# Refining a nanobody against Hsp20

The target is heat-shock protein Hsp20 from Acidobacteriota.

Target sequence: MSRKRVLIRRYAGEVKYRRPSGPLWEPAADIYKTSEGWVIKLDLAGVRPDDLEVLIVGDELIVRGVRRDSFINEGWSYYQLEITYSRFERAISIPCDWTQACIRSESREGWLIVHITCDK

Starting nanobody, numbered sequentially along its chain: QVQLQESGGGLVQAGESLRLSCAASGGTSSIKNMGWFRQAPGKEREFVASINLITNIIYAMDFVKGRFTISRDNSKNTLYLQMNSLKPEDTAVYYCAASLSGDMTPKPESYDYWGQGTQVTVSS

Predicted starting complex, target first:
């Protein structure tokens, strides 16, 4: 009777199962200049609202938090892991008079979209 | 009609901390934005920080960085301002403000409701 082999692709020294340490991921951002100011679109896929802090302080928009892997752990063997889960912090500077700016935002499908109307 | 009541002000020494509270009552379900302003004697009312109650985005002036933290309770009826490392230049009357607009702005004229203020005095 032949033995069944578990087809698990392994990469050198089981590095495949080890998560990256430190802040290896940060949200990607697209920045658009508009006639009235700026639009910032942030990719926050997989970040829970309770794990997210967004601050607009001085001339910076700061996003920080943690992207947690809440999906795993029910007896699964890992085959390939490419999604990064880490603490993150990203600061975005734009040229705007923040003492006069109007900020409007919307959230959908993992995007955060921040509209910044500058007084010029 | 929305009513805002500040508390927690007082006299403290430079370097000390205070926590301000603002209790909102009345038709609070329509409030989308809440924040803090301050007014020192002889000066115009100055924006400190605000939080959008829908998105939880915080908007704060640069002088706040590293010292003041705006937050709210889970019921979203109480706003806080934790003020650390207080300096004499922080001496002012602190006002809670609320807006029916989701837009965040440092302009006082864009806020629909105001509290009566709480005095913060920081001695050197």
């Amino acid at each position: 009777m032949s033995r069944k082999r578990v087809l698990i692709r392994r990469y050198a020294g089981e590095v495949k199962y080890r998560r990256p340490s430190g802040p290896l991921w940060e949200p990607a951002a697209d920045i658009y200049k508009t006639s009235e100011g700026w639009v910032i679109k942030l990719d926050l896929a997989g970040v829970r609202p309770d794990d997210l802090e967004v601050l607009i302080v001085g001339d910076e928009l700061i996003v920080r938090g943690v992207r947690r892997d809440s999906f795993i752990n029910e007896g699964w063997s890992y085959y390939q892991l490419e999604i990064t889960y880490s603490r993150f912090e990203r600061a975005i500077s734009i040229p705007c008079d923040w003492t006069q700016a109007c900020i409007r935002s919307e959230s959908r499908e993992g995007w955060l979209i921040v509209h910044i109307t500058c007084d010029k | 009609q929305v009513q805002l009541q500040e508390s927690g002000g007082g006299l403290v020494q430079a370097g000390e901390s205070l926590r301000l509270s603002c209790a909102a009552s009345g038709g609070t379900s329509s409030i989308k934005n809440m924040g803090w302003f301050r007014q020192a004697p002889g000066k115009e009312r100055e924006f400190v920080a605000s939080i959008n109650l829908i998105t939880n985005i915080i908007y704060a002036m640069d002088f706040v960085k590293g010292r003041f933290t705006i937050s709210r309770d889970n019921s979203k009826n109480t706003l806080y301002l934790q003020m650390n490392s207080l300096k004499p230049e922080d001496t002012a009357v602190y006002y809670c403000a609320a807006s029916l607009s989701g837009d965040m702005t440092p302009k006082p004229e864009s806020y629909d409701y105001w509290g009566q203020g709480t005095q913060v005095t920081v001695s050197s």

All structures and binding outcomes here are computed predictions, not measurements.

## I57V and G102D

Do the binder replacements I57V in CDR2 and G102D in CDR3 favour binding or disfavour it?

Prediction: They favour it, and this variant becomes the parent sequence.

The smaller V57 keeps isoleucine's hydrophobic contacts with target V54, I56 and L112 and adds S105. Nearby, binder T55 gains a hydrogen bond to target S105 and contact with E106. Binder G102 only grazes target I103, whereas the acidic D102 meets the target's basic R104, taking over from binder D103. Either replacement could supply the benefit.

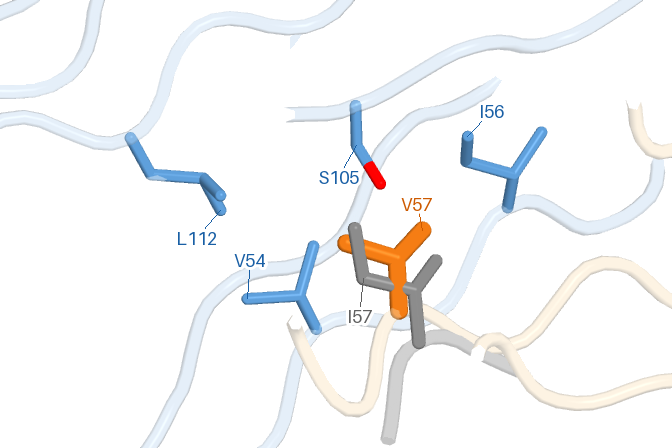
Binder I57V with target V54, I56, S105 and L112, showing the old side chain in gray, the new in orange and the target's residues in blue. The close-ups each come from a single predicted structure, whose polar contacts are dashed; the description keeps to bonds found in a majority of the models.

## P106A

Following P106A in CDR3, how does the binder compare with the parent sequence?

Prediction: It binds better, and A106 is carried forward.

Proline rests against target Q100, while alanine just brushes T99. Binder D103 gains a salt bridge with target R104, and binder Y59 loses a hydrogen bond to the target's A101 backbone. Removing the rigid proline may let the loop settle more favourably.

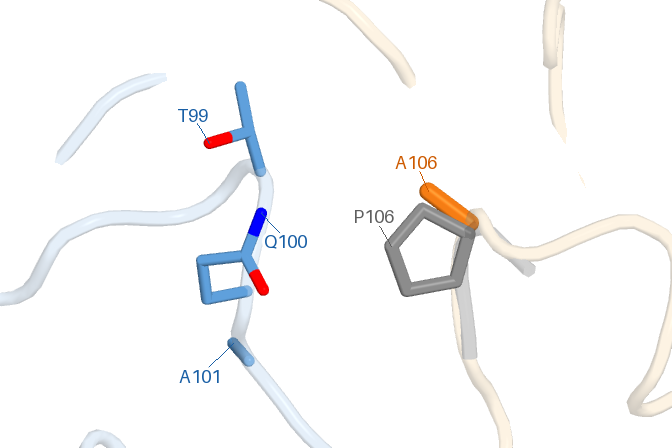
Binder P106A with target T99, Q100 and A101.

## Y59H and A106I

Would Y59H in CDR2 with A106I in CDR3 likely compromise the binder's hold?

Prediction: Yes, probably, so the parent sequence stays.

H59 still meets target I56 and I103 but lacks tyrosine's hydrogen bond to the W98 backbone. Binder I106, like alanine, only skims target T99. A smaller, more polar ring at 59 may suit the hydrophobic patch less well, though the two effects are not separated.

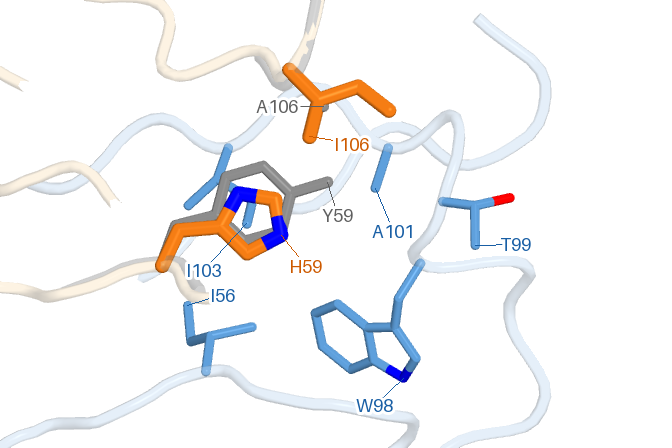
Binder Y59H and A106I with target I56, W98, T99 and I103.

## N56M and T105M

Do N56M in CDR2 and T105M in CDR3 help binding or hinder it?

Prediction: They hinder it, and neither is kept.

Before and after, binder residue 56 grazes target V54 and binder residue 105 lies against target C102. These contacts do not explain the decline.

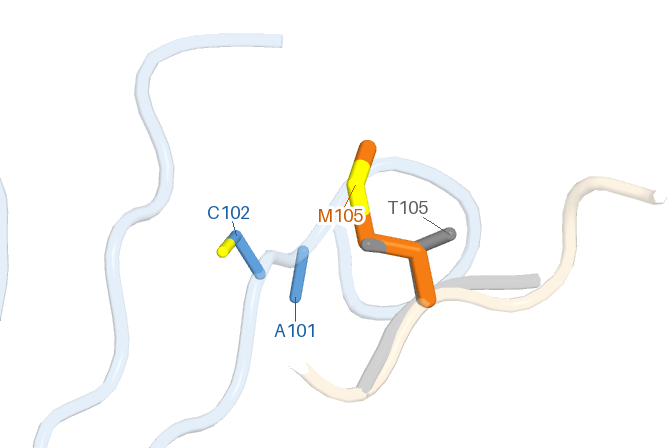
Binder T105M with target A101 and C102.

## N56R and Y59F

With N56R and Y59F in CDR2, how does the variant compare with the parent sequence?

Prediction: It binds better, and both replacements are adopted.

Where asparagine hardly reaches target V54, binder R56 forms a salt bridge with target D50 and a hydrogen bond to the P49 backbone. Binder F59 trades tyrosine's hydrogen bond to target W98 for packing against it, retaining I56 and I103. Binder K107 also gains a hydrogen bond to target Q100. Phenylalanine plausibly suits its nonpolar neighbours, but this pair cannot apportion the credit.

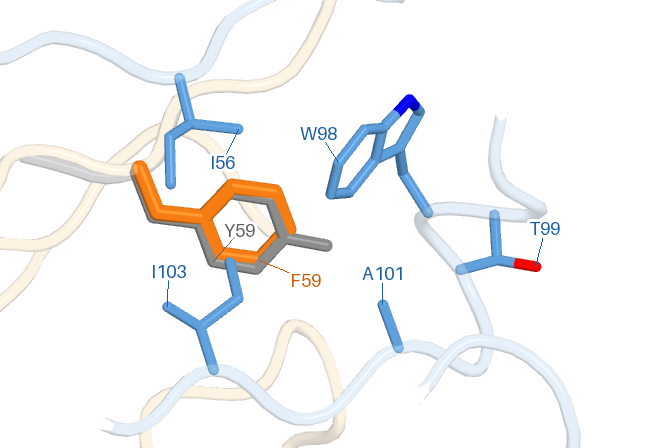
Binder Y59F with target I56, W98 and I103.

## N52S and R56L

Would N52S and R56L in CDR2 likely loosen the binder's grip?

Prediction: Unlikely; it stays about the same, and the parent sequence is retained.

S52, like asparagine, makes marginal contact with target S105. Binder L56 loses arginine's salt bridge and hydrogen bond and merely brushes target P49 and V54. Those polar bonds may add little, unless serine compensates for them.

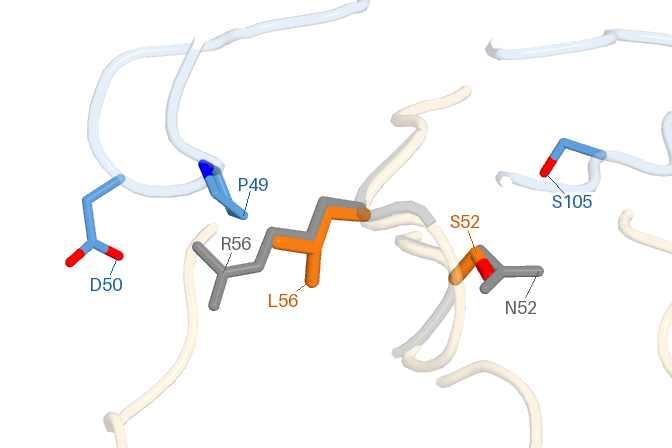
Binder R56L and N52S with target P49, D50 and S105.

## R56L

Does R56L alone favour binding or disfavour it?

Prediction: Neither, it seems, and R56 stays.

The bonds to target P49 and D50 vanish again, now with no second replacement to compensate. A salt bridge can bring little net benefit, perhaps because both charges give up contact with water to form it.

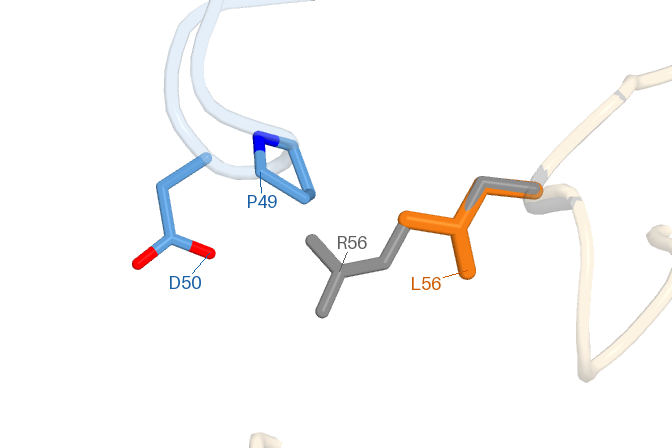
Binder R56L with target P49 and D50.

## F59Y and T105S

After F59Y in CDR2 and T105S in CDR3, how does binding compare with that of the parent sequence?

Prediction: It is weaker, so both replacements are dropped.

Y59 regains its hydrogen bond to the target's W98 backbone at the expense of packing there. Binder S105, a methyl group short of threonine, loses target C102 and only grazes A101, while binder K107 releases target Q100. Lost packing at either position could contribute.

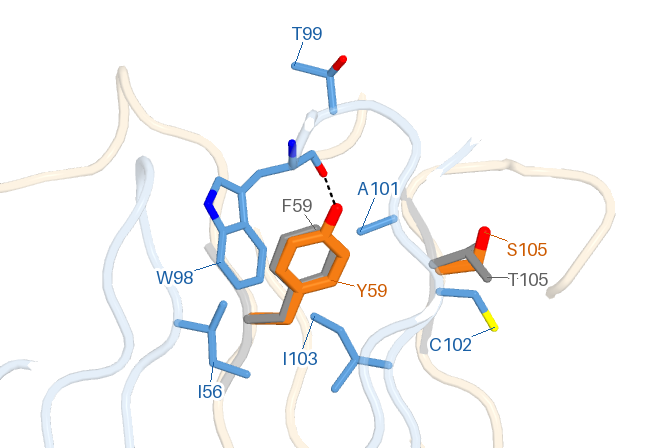
Binder F59Y and T105S with target I56, W98, A101, C102 and I103.

## F59N and K107T

Would F59N in CDR2 with K107T in CDR3 likely compromise the hold?

Prediction: Yes, severely, and the variant is set aside.

The small, polar N59 loses target W98 and scarcely reaches I56 and I103. Binder T107 has no lasting target contact, forfeiting lysine's hydrogen bond to Q100, and binder framework residue A60 stops packing against target V57. Uncovering the hydrophobic patch is a plausible cause, though the loss of lysine may matter too.

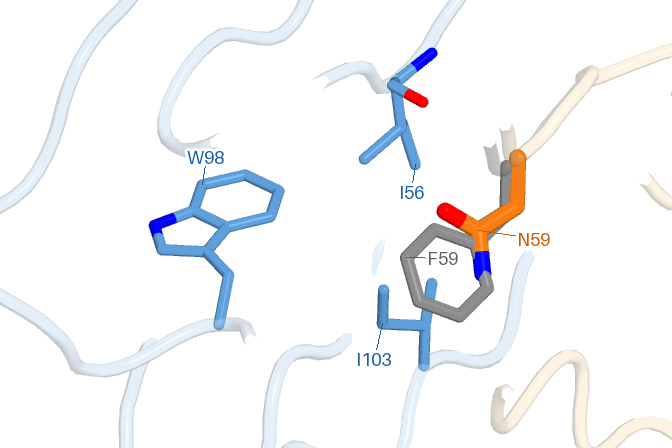
Binder F59N with target I56, W98 and I103.

## M104Y and A106L

Do M104Y and A106L in CDR3 favour binding or disfavour it?

Prediction: They strongly disfavour it, and the parent sequence stands.

Y104 keeps methionine's packing and backbone hydrogen bond with target I103. Binder L106 presses against target W98 and T99, which alanine only skims. However, binder V57 loses target S105, and binder A60 loses target V57. The added bulk of either replacement may shift the rest of the interface.

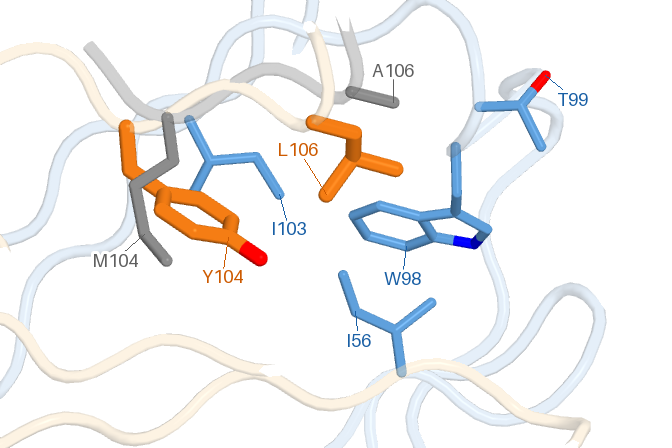
Binder M104Y and A106L with target I56, W98, T99 and I103.

## V57I and F59Y

Following V57I and F59Y, which restore two starting CDR2 residues, how does the binder compare with the parent sequence?

Prediction: It binds far worse, so V57 and F59 remain.

Binder I57 gains target I56 but loses S105 and L112, and binder T55 loses target S105 and E106. Binder Y59 again swaps packing against target W98 for a hydrogen bond. The T55 contacts arrive with valine and leave with isoleucine, suggesting that the smaller side chain lets CDR2 sit closer, although neither replacement is isolated.

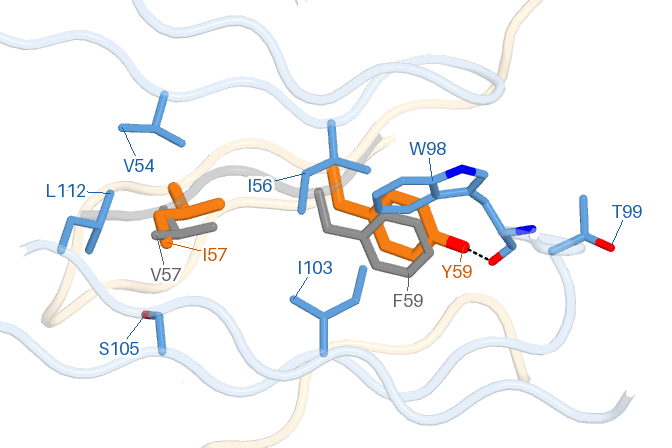
Binder F59Y and V57I with target V54, I56, W98, I103, S105 and L112.

## M104L

Would M104L in CDR3 likely weaken the binder's hold?

Prediction: Unlikely; it changes little, and M104 is retained.

Leucine preserves both the packing and the hydrogen bond with target I103. That bond joins two backbones, which may explain why a similarly sized hydrophobic side chain serves as well.

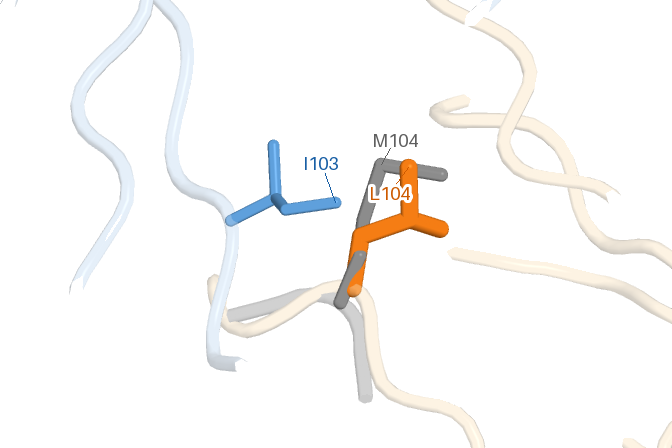
Binder M104L with target I103.

## D102W

Does D102W in CDR3 help binding or hinder it?

Prediction: Apparently neither, so D102 stays.

In the parent sequence, aspartate now only brushes target I103 and R104. Tryptophan lies against R104 without evident benefit. Tolerance of such different side chains suggests a peripheral position.

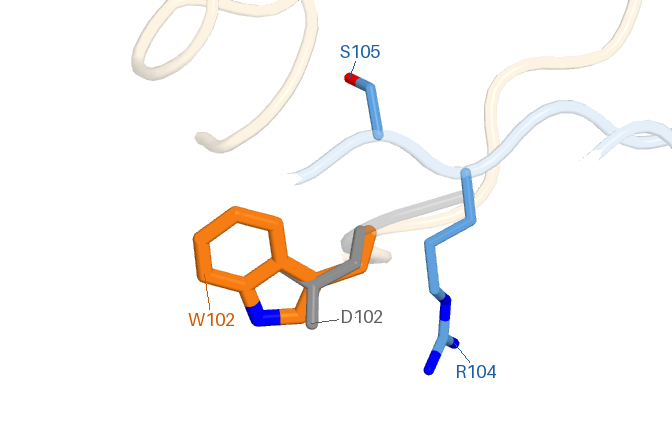
Binder D102W with target R104 and S105.

## M104V

With M104V in CDR3, how does the variant compare with the parent sequence?

Prediction: It binds comparably and is not carried forward.

The shorter valine loses packing against target I103 but keeps the backbone hydrogen bond, and binder N52 gains a hydrogen bond to target S105. Either that packing matters little or the new bond offsets its loss.

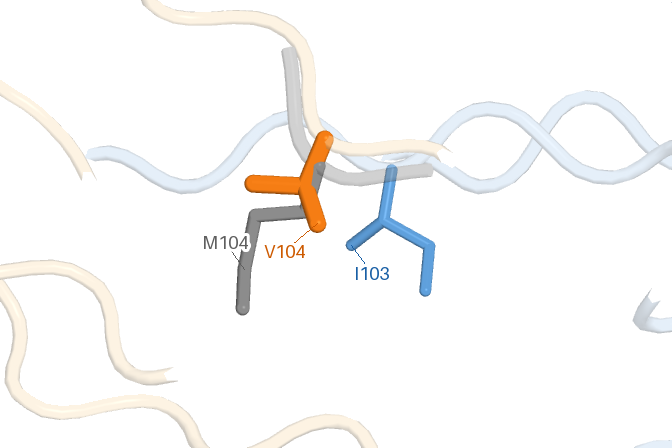
Binder M104V with target I103.

## D103E

Would D103E in CDR3 likely compromise the hold?

Prediction: Unlikely; it probably stays the same, and D103 is kept.

Glutamate carries the same charge on a longer side chain and rests against target R104 instead of C102, seemingly an even exchange.

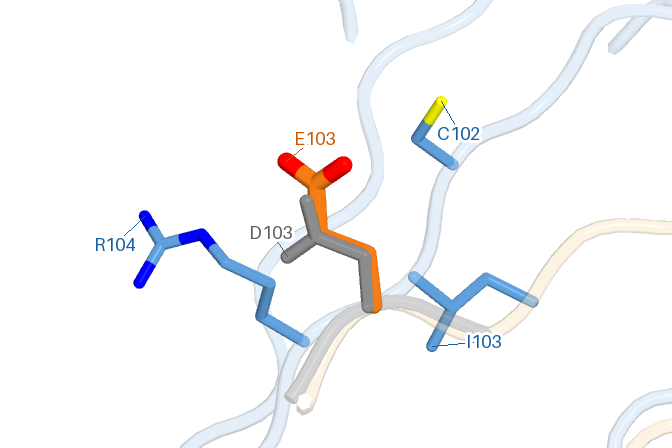
Binder D103E with target C102, I103 and R104.

## The resulting design

The best design carries N56R, I57V, Y59F, G102D and P106A. It has a confidently modelled interface and is predicted to bind far better than the starting nanobody.

Final sequence: QVQLQESGGGLVQAGESLRLSCAASGGTSSIKNMGWFRQAPGKEREFVASINLITRVIFAMDFVKGRFTISRDNSKNTLYLQMNSLKPEDTAVYYCAASLSDDMTAKPESYDYWGQGTQVTVSS

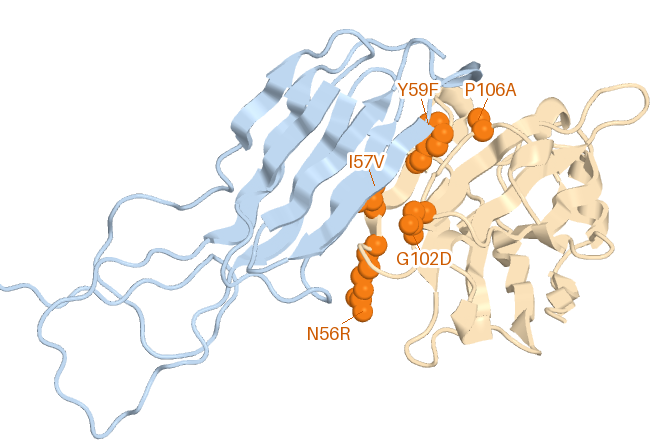
The final complex, with the target pale blue, the binder pale orange and side chains that differ from the start as orange spheres.

## What this target wants from a binder

The predictions favour backbone pairing with the target's strands: binder I58 and A60 with the strand bearing V54 and I56, and binder M104 with target I103. Binder K65 adds a salt bridge to target E60, though its contribution is untested.

Around this pairing, they favour a compact valine at binder 57, accompanied by T55's hydrogen bond, and a nonpolar aromatic ring at 59 against target I56, W98 and I103. Binder T105 and K107 appear worth keeping for their contacts with target C102 and Q100. These preferences come from paired replacements; only alanine over proline at 106 is an isolated gain.

Binder positions 56, 102, 103 and 104 tolerate the single replacements tried. The predictions argue against smaller polar residues at 59, restoring I57 and Y59 together, and enlarging 104 and 106 together.